User: The target is the IrrE N-terminal-like domain-containing protein from Enterococcus.

Target sequence: MEILRNRVIHLNWIEEEVEKVIKKCGTANPYEIAKAFDITISYHPLPKGHKGYSALHKRIRHIVLANNMTQNEMMAVLCHELGHSFLHPGINTTFFKDIASSSFESGVEYEANSFMFYLISKSIDINQFPSVYSFLNYINMPYSMEPYLENLIEGELQ

Starting minibinder: MSEELKAYLPIVKEFLERFAKVLAEDIKEYNGGNDLSEEDRKYIREELEELLSEIAVALKKSGVDEDIVKEIVKEGKKEANKIFQK

Modelled complex:
Amino acid sequence: MEILRNRVIHLNWIEEEVEKVIKKCGTANPYEIAKAFDITISYHPLPKGHKGYSALHKRIRHIVLANNMTQNEMMAVLCHELGHSFLHPGINTTFFKDIASSSFESGVEYEANSFMFYLISKSIDINQFPSVYSFLNYINMPYSMEPYLENLIEGELQ
Amino acid sequence: MSEELKAYLPIVKEFLERFAKVLAEDIKEYNGGNDLSEEDRKYIREELEELLSEIAVALKKSGVDEDIVKEIVKEGKKEANKIFQK
């Protein structure tokens, strides 16, 4: 109830951070955002179940993406890692495992996932998909992430 | 070599190389474009070892096996030393 009331009246702090980033860059495109903030993106084979890493060390901002992902999955993983880059300074290795296996067990992963879905919603109209599950399939994310979309797809169920 | 070592080591080497390049370019800018001194190279090497230490901590927190972390650190130190032998 409180969360729904806050979303109707006000953006939460994560959504506010996404809006600040978009305003500063003039775009919601995550690749353009990375470029604007001098975040290096590199592509590597990663262990099975690992999709990306993020690191912020002094003046070096770096995101590593698995090189065996679809374009849509890669975009989503990049949005998640940007969440870490803007919200969680330091070296973040939470994507050493599958994003689904870690997404609901820590506050930092919850925050990065919230950042991801809100940022994606600024460029992809989630309501154009037949269901939340068809959208999650489109970006190759597990169905267990449905709760993140509840506030973004007002009217998906209505 | 384990699959984790094969995956992590190239990434660690890339991060060390990029960090060294940024530091070297900054120092050259301060020096009016002159080549790096031995003191500059020592400073960069120390910064690379600090970065490698932080990477080791992050890998341990993520549950990477201690033996794999030790091997990554060992190979990372070799890479840091090679960067200045070019």

All structures and outcomes here are computed predictions, and none comes from a measurement. What do the binder mutations E4Q, Y8Q and R18Q do together?

Expert: They give a predicted loss, so the starting design remains the template. Before the change, binder Tyr8 rests against target Pro47 and Phe96, binder Arg18 meets target Thr40, and binder Glu4 has no lasting contact. The variant cannot be placed reliably on the target. Removing the aromatic ring may be the problem, but no mutation is tested alone.

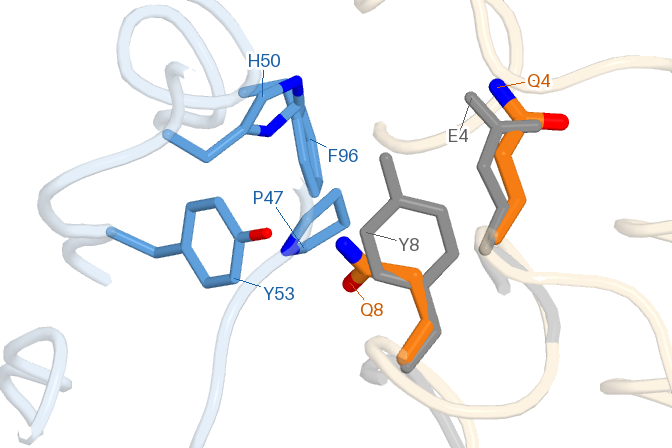
Y8Q and E4Q overlaid on the earlier pose, with old side chains gray, new ones orange, and target Pro47, His50, Tyr53 and Phe96 blue. These views use one predicted model apiece and draw its polar contacts as dashes; the description keeps to bonds found in a majority of the models.

User: What about S62M?

Expert: This variant is expected to be a stronger binder and becomes the template. In the binder's second helix, Ser62 touches target Phe96, whereas Met62 lies against target Tyr53. Binder Tyr8 also trades its Phe96 contact for a hydrogen bond to that tyrosine. A long, nonpolar side chain probably suits this aromatic patch better than a small hydroxyl.

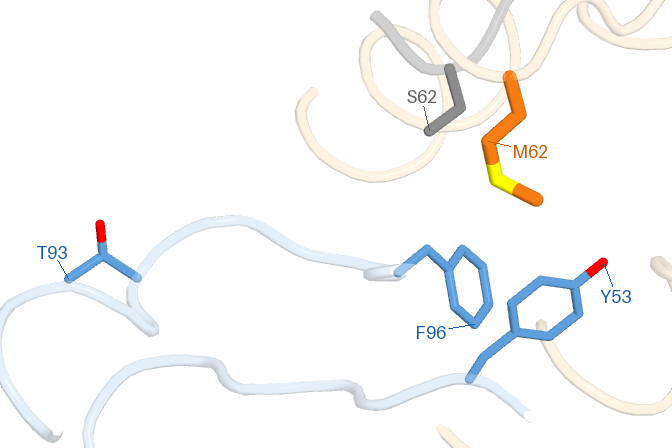
S62M beside target Tyr53, Thr93 and Phe96.

User: How does P10H fare?

Expert: It brings a large predicted loss. Pro10, in the binder's first helix, only grazes target His44, and the variant has no dependable binding position. So slight a contact does not explain the result.

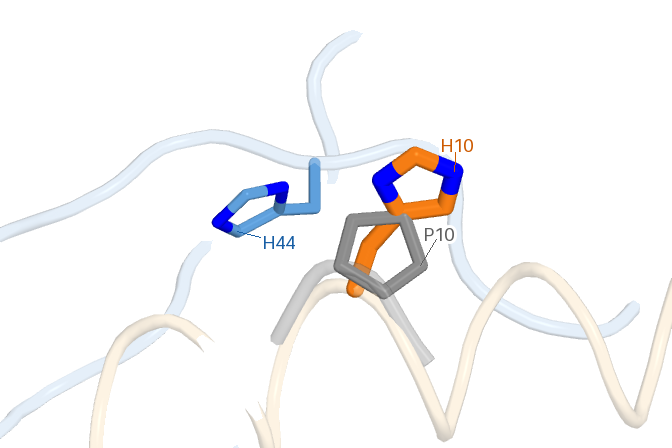
P10H next to target His44.

User: And Y8P with E54D?

Expert: The pair is expected to make a much weaker binder. In the template, Tyr8 contacts target Pro47 and Tyr53, while Glu54 hydrogen-bonds to target His57. The variant's placement is uncertain. Proline could distort the first helix, and the shorter aspartate might not reach the histidine, but their effects cannot be separated.

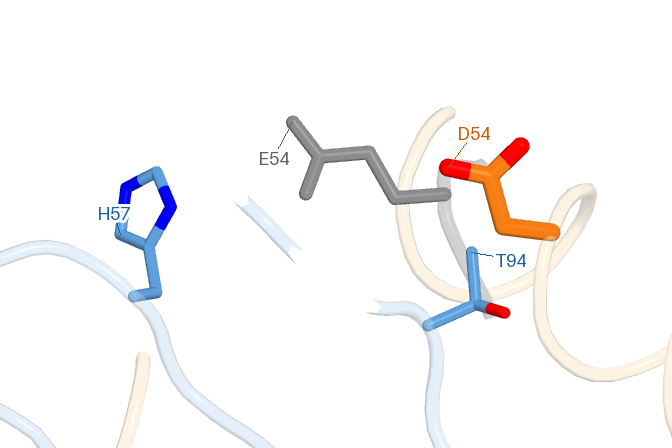
E54D with target His57 and Thr94.

User: What happens with F15I?

Expert: Predicted binding is about level, so the template stays. Binder Phe15 spans target Ala55, His57, Ile60, His62 and Phe95, of which isoleucine keeps only Ala55 and His62. New contacts elsewhere, including binder Leu23 against target Ile60, may compensate for the smaller hydrophobic side chain.

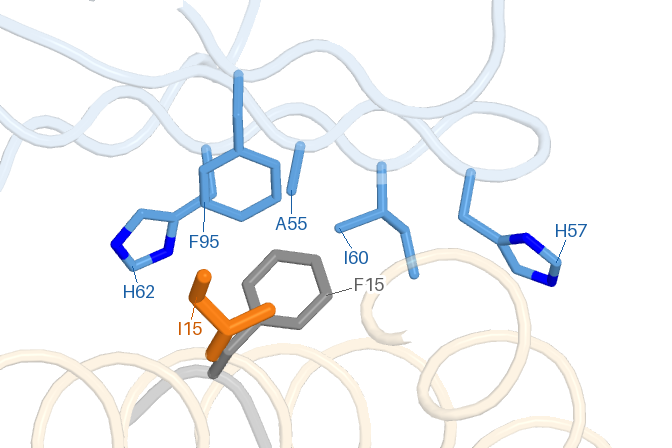
F15I among target Ala55, His57, Ile60, His62 and Phe95.

User: What comes of Y8F plus E54Q?

Expert: There is essentially no predicted change, and the pair is set aside. Binder Phe8 keeps target Pro47 but loses the packing and hydrogen bond with target Tyr53. Binder Gln54 still hydrogen-bonds to target His57, which suggests that a neutral amide can stand in for the acid.

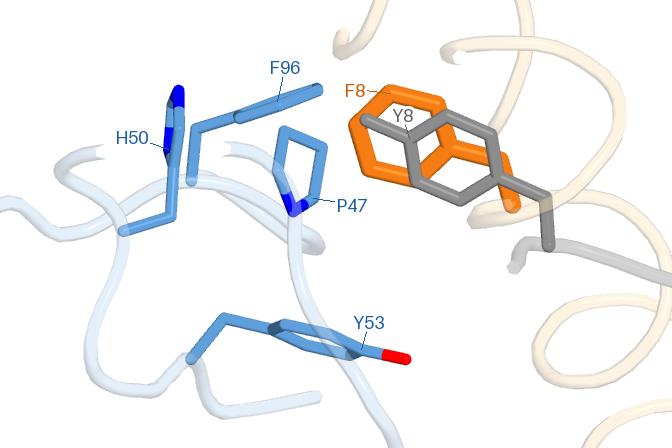
Y8F near target Pro47, His50, Tyr53 and Phe96.

User: How about I11M, E14K and L51V?

Expert: A large predicted loss follows. Binder Ile11 normally sits against target His44, Val64 and Phe96, and binder Leu51 against target His57 and Phe95. Binder Glu14 hydrogen-bonds to target Ser42 and His44. No trustworthy complex emerges for the variant. Lysine cannot accept hydrogen bonds as glutamate does, though either hydrophobic replacement could also spoil the fit.

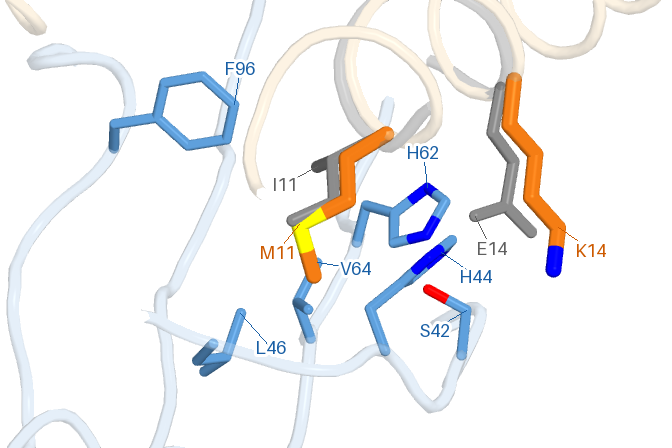
I11M and E14K overlaid on the earlier pose, with target Ser42, His44, His62 and Val64.

User: What does E14S do by itself?

Expert: Expected binding holds roughly steady, and the template keeps Glu14. Serine also hydrogen-bonds to target Ser42 and His44, but the binder shifts, gaining contacts with target Leu46, Tyr53 and Ser54 while losing salt bridges to target Lys58 and Arg59. Hydrogen bonding may matter more than negative charge at this position.

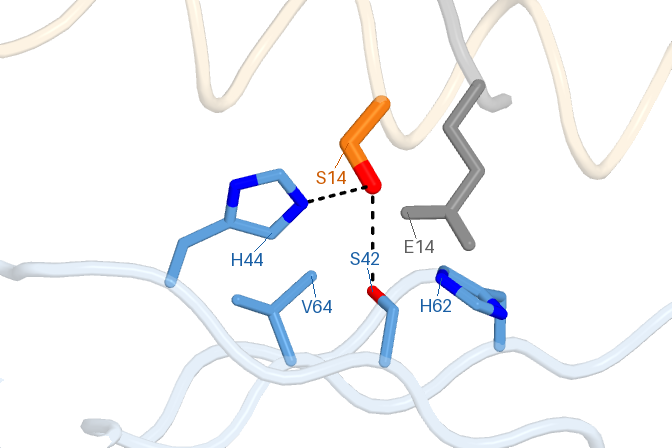
E14S facing target Ser42, His44, His62 and Val64.

User: And E47A?

Expert: It makes little predicted difference and is not kept. Binder Glu47 forms a salt bridge with target Lys58, while alanine simply touches that lysine and makes a backbone hydrogen bond to target His57. The binder moves, and its Ile11 exchanges target His44 and Val64 for Leu46. The salt bridge appears replaceable.

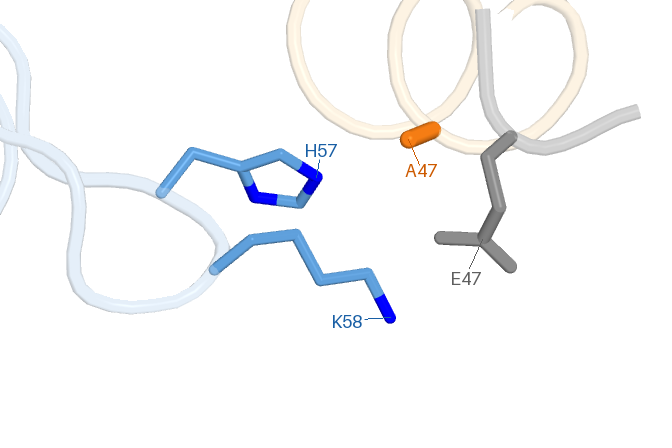
E47A beside target His57 and Lys58.

User: What is the effect of F15K?

Expert: This variant is expected to be a far weaker binder. The ring of binder Phe15 covers a largely nonpolar patch including target Ala55, Ile60 and Phe95, and with lysine the binder finds no convincing position. Since isoleucine is tolerated, burying a charge is a likelier cause than losing the ring.

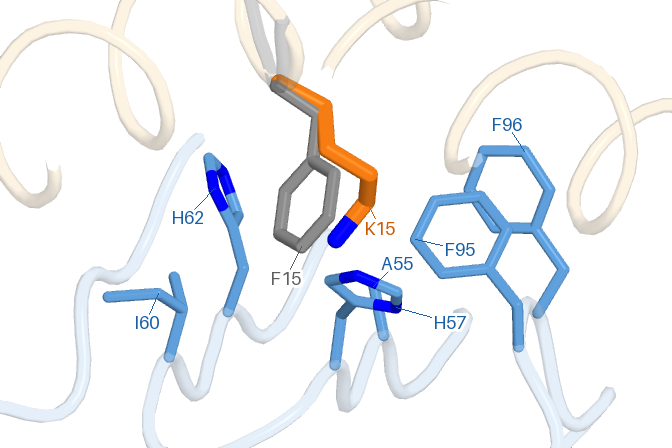
F15K overlaid on the earlier pose, with target Ala55, His57, Ile60, His62 and Phe95.

User: What about P10M together with I55R?

Expert: The result is a predicted loss. Binder Pro10 brushes target His44, and binder Ile55, in the second helix, leans on target Phe95. The new contacts cannot be read reliably. Arginine may suit that hydrophobic spot poorly, but replacing the proline could also be responsible.

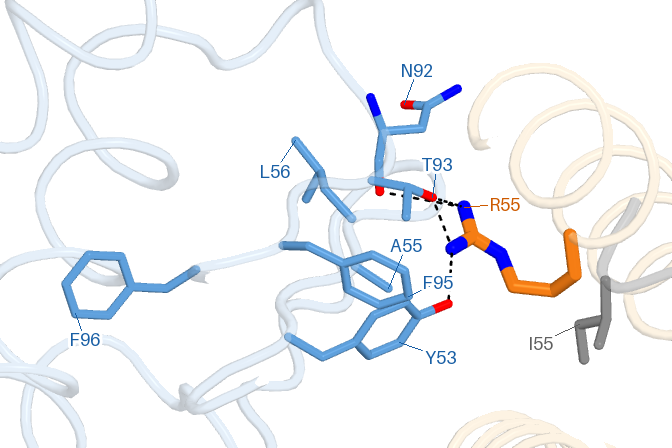
I55R near target Tyr53, Ala55, Phe95 and Phe96.

User: How does P10W compare with the template?

Expert: It is expected to be a weaker binder. The light touch of binder Pro10 on target His44 gives way to an ill-defined complex. Every replacement tried here is larger than proline, so crowding or a changed helix shape is plausible, though the contacts establish neither.

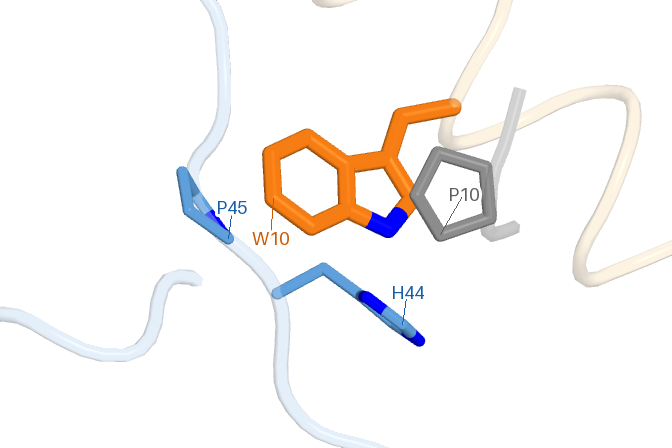
P10W next to target His44 and Pro45.

User: What do Y8F, R18H and D67K give?

Expert: They give a predicted gain, and all three join Met62 in the template. Binder Arg18 touches only target Thr40, while His18 also reaches target Ile60 and hydrogen-bonds to target His62. Binder Phe8 retains target Pro47 and Tyr53 without the hydroxyl's hydrogen bond, and position 67, in the binder's third helix, has no stable contact before or after. The compact histidine ring may fit the target's strands better, but no variant isolates it.

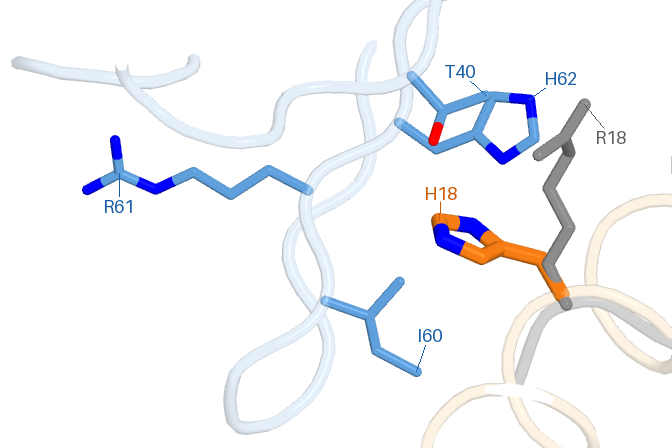
R18H with target Thr40, Ile60, Arg61 and His62.

User: What happens with E50D?

Expert: Predicted binding is much the same, so the template retains Glu50. The shorter aspartate gives up the salt bridge to target Lys58 and finds no other partner, again suggesting that a single charge pair with this lysine contributes little.

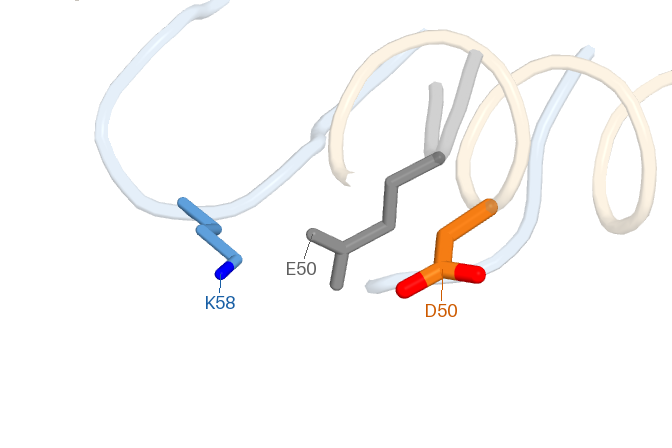
E50D near target Lys58.

User: And A7G, I11T and K61M?

Expert: Together they cause a large predicted loss. Binder Ala7 contacts target Pro47, binder Ile11 contacts target His44 and Val64, and binder Lys61 has no steady partner. The variant lacks a reliable docked structure. Glycine may loosen the helix and threonine may weaken nonpolar packing, although the blame cannot be assigned.

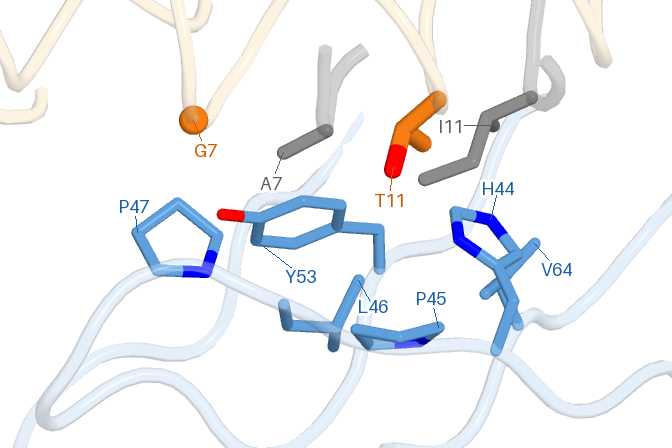
I11T and A7G beside target His44, Leu46, Pro47 and Val64.

User: How does V22E fare?

Expert: It is expected to be a stronger binder and is carried forward. Binder Val22 only skims target Arg59, whereas Glu22 lies against target Ile60. Binder Ile11, His18 and Leu23 add packing with target Tyr53, His62 and Ile60, respectively, while binder Glu50 loses its salt bridge. Glu22 shows no salt bridge to the nearby arginine, so broader packing is the better-supported explanation.

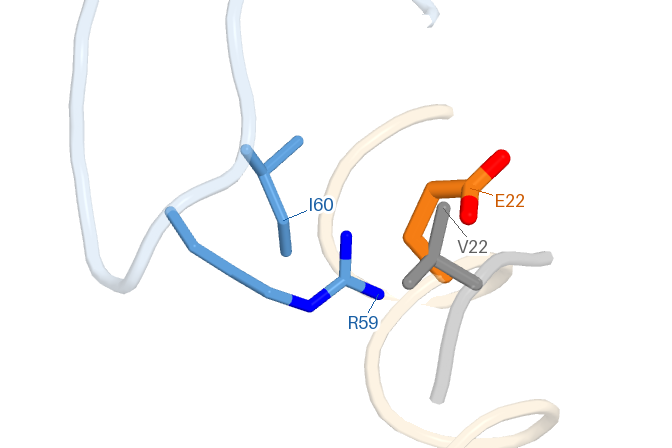
V22E with target Arg59 and Ile60.

User: What about A7I with D26Q?

Expert: This pair yields a predicted gain and enters the template. Binder Ala7 reaches only target Pro47, while Ile7 also covers target Leu46. At binder position 26, a salt bridge to target Arg59 becomes glancing contacts with target Lys58, Arg59 and Ile60, and binder Ile11 loses target Tyr53. The added hydrophobic coverage plausibly outweighs these losses, but neither mutation is tested separately.

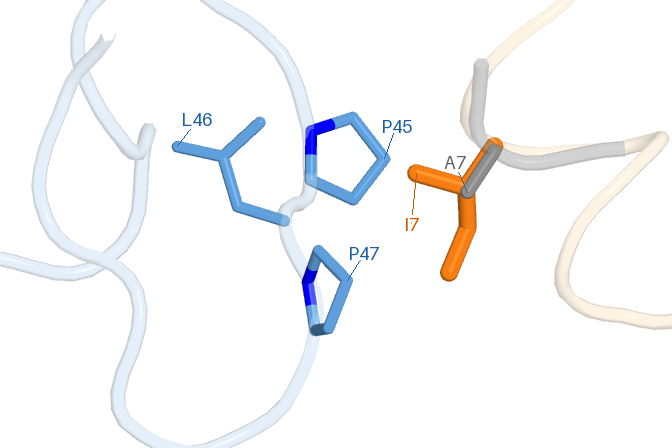
A7I beside target Pro45, Leu46 and Pro47.

User: Which design comes out best overall?

Expert: The one carrying A7I, Y8F, R18H, V22E, D26Q, S62M and D67K. It is expected to be a far stronger binder than the starting design, and its interface is modelled with confidence.

Final sequence: MSEELKIFLPIVKEFLEHFAKELAEQIKEYNGGNDLSEEDRKYIREELEELLSEIAVALKKMGVDEKIVKEIVKEGKKEANKIFQK

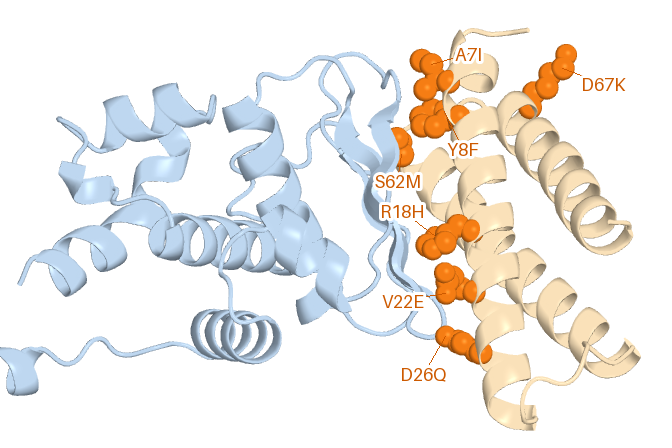
The final complex, with the target pale blue, the binder pale orange and side chains that differ from the start as orange spheres.

User: What does this target want from a binder?

Expert: The predictions favor a first helix that lays hydrophobic side chains along the target's strands and adjoining loop. Binder Ile7 and Phe8 cover target Leu46, Pro47 and Tyr53, binder Ile11 meets target His44 and Val64, and binder Phe15 and Phe19 cover the patch around target Ala55 and His62. Isoleucine is also tolerated at binder position 15.

Beside that stripe, they favor hydrogen-bonding side chains at binder positions 14 and 18, facing target Thr40, Ser42, His44 and His62, with binder Glu22 and Leu23 against target Ile60. From the second helix, Leu51 packs against target His57, and a long nonpolar Met62 reaches target His50, Tyr53 and Phe95. Individual salt bridges to target Lys58 and Arg59 appear dispensable.

On the binder, the predictions argue against lysine at position 15 and bulky replacements for Pro10. Less certainly, because these mutations come in combinations, they disfavor proline at 8, glycine at 7, polar replacements at 8, 11 or 55, and a positive charge at 14.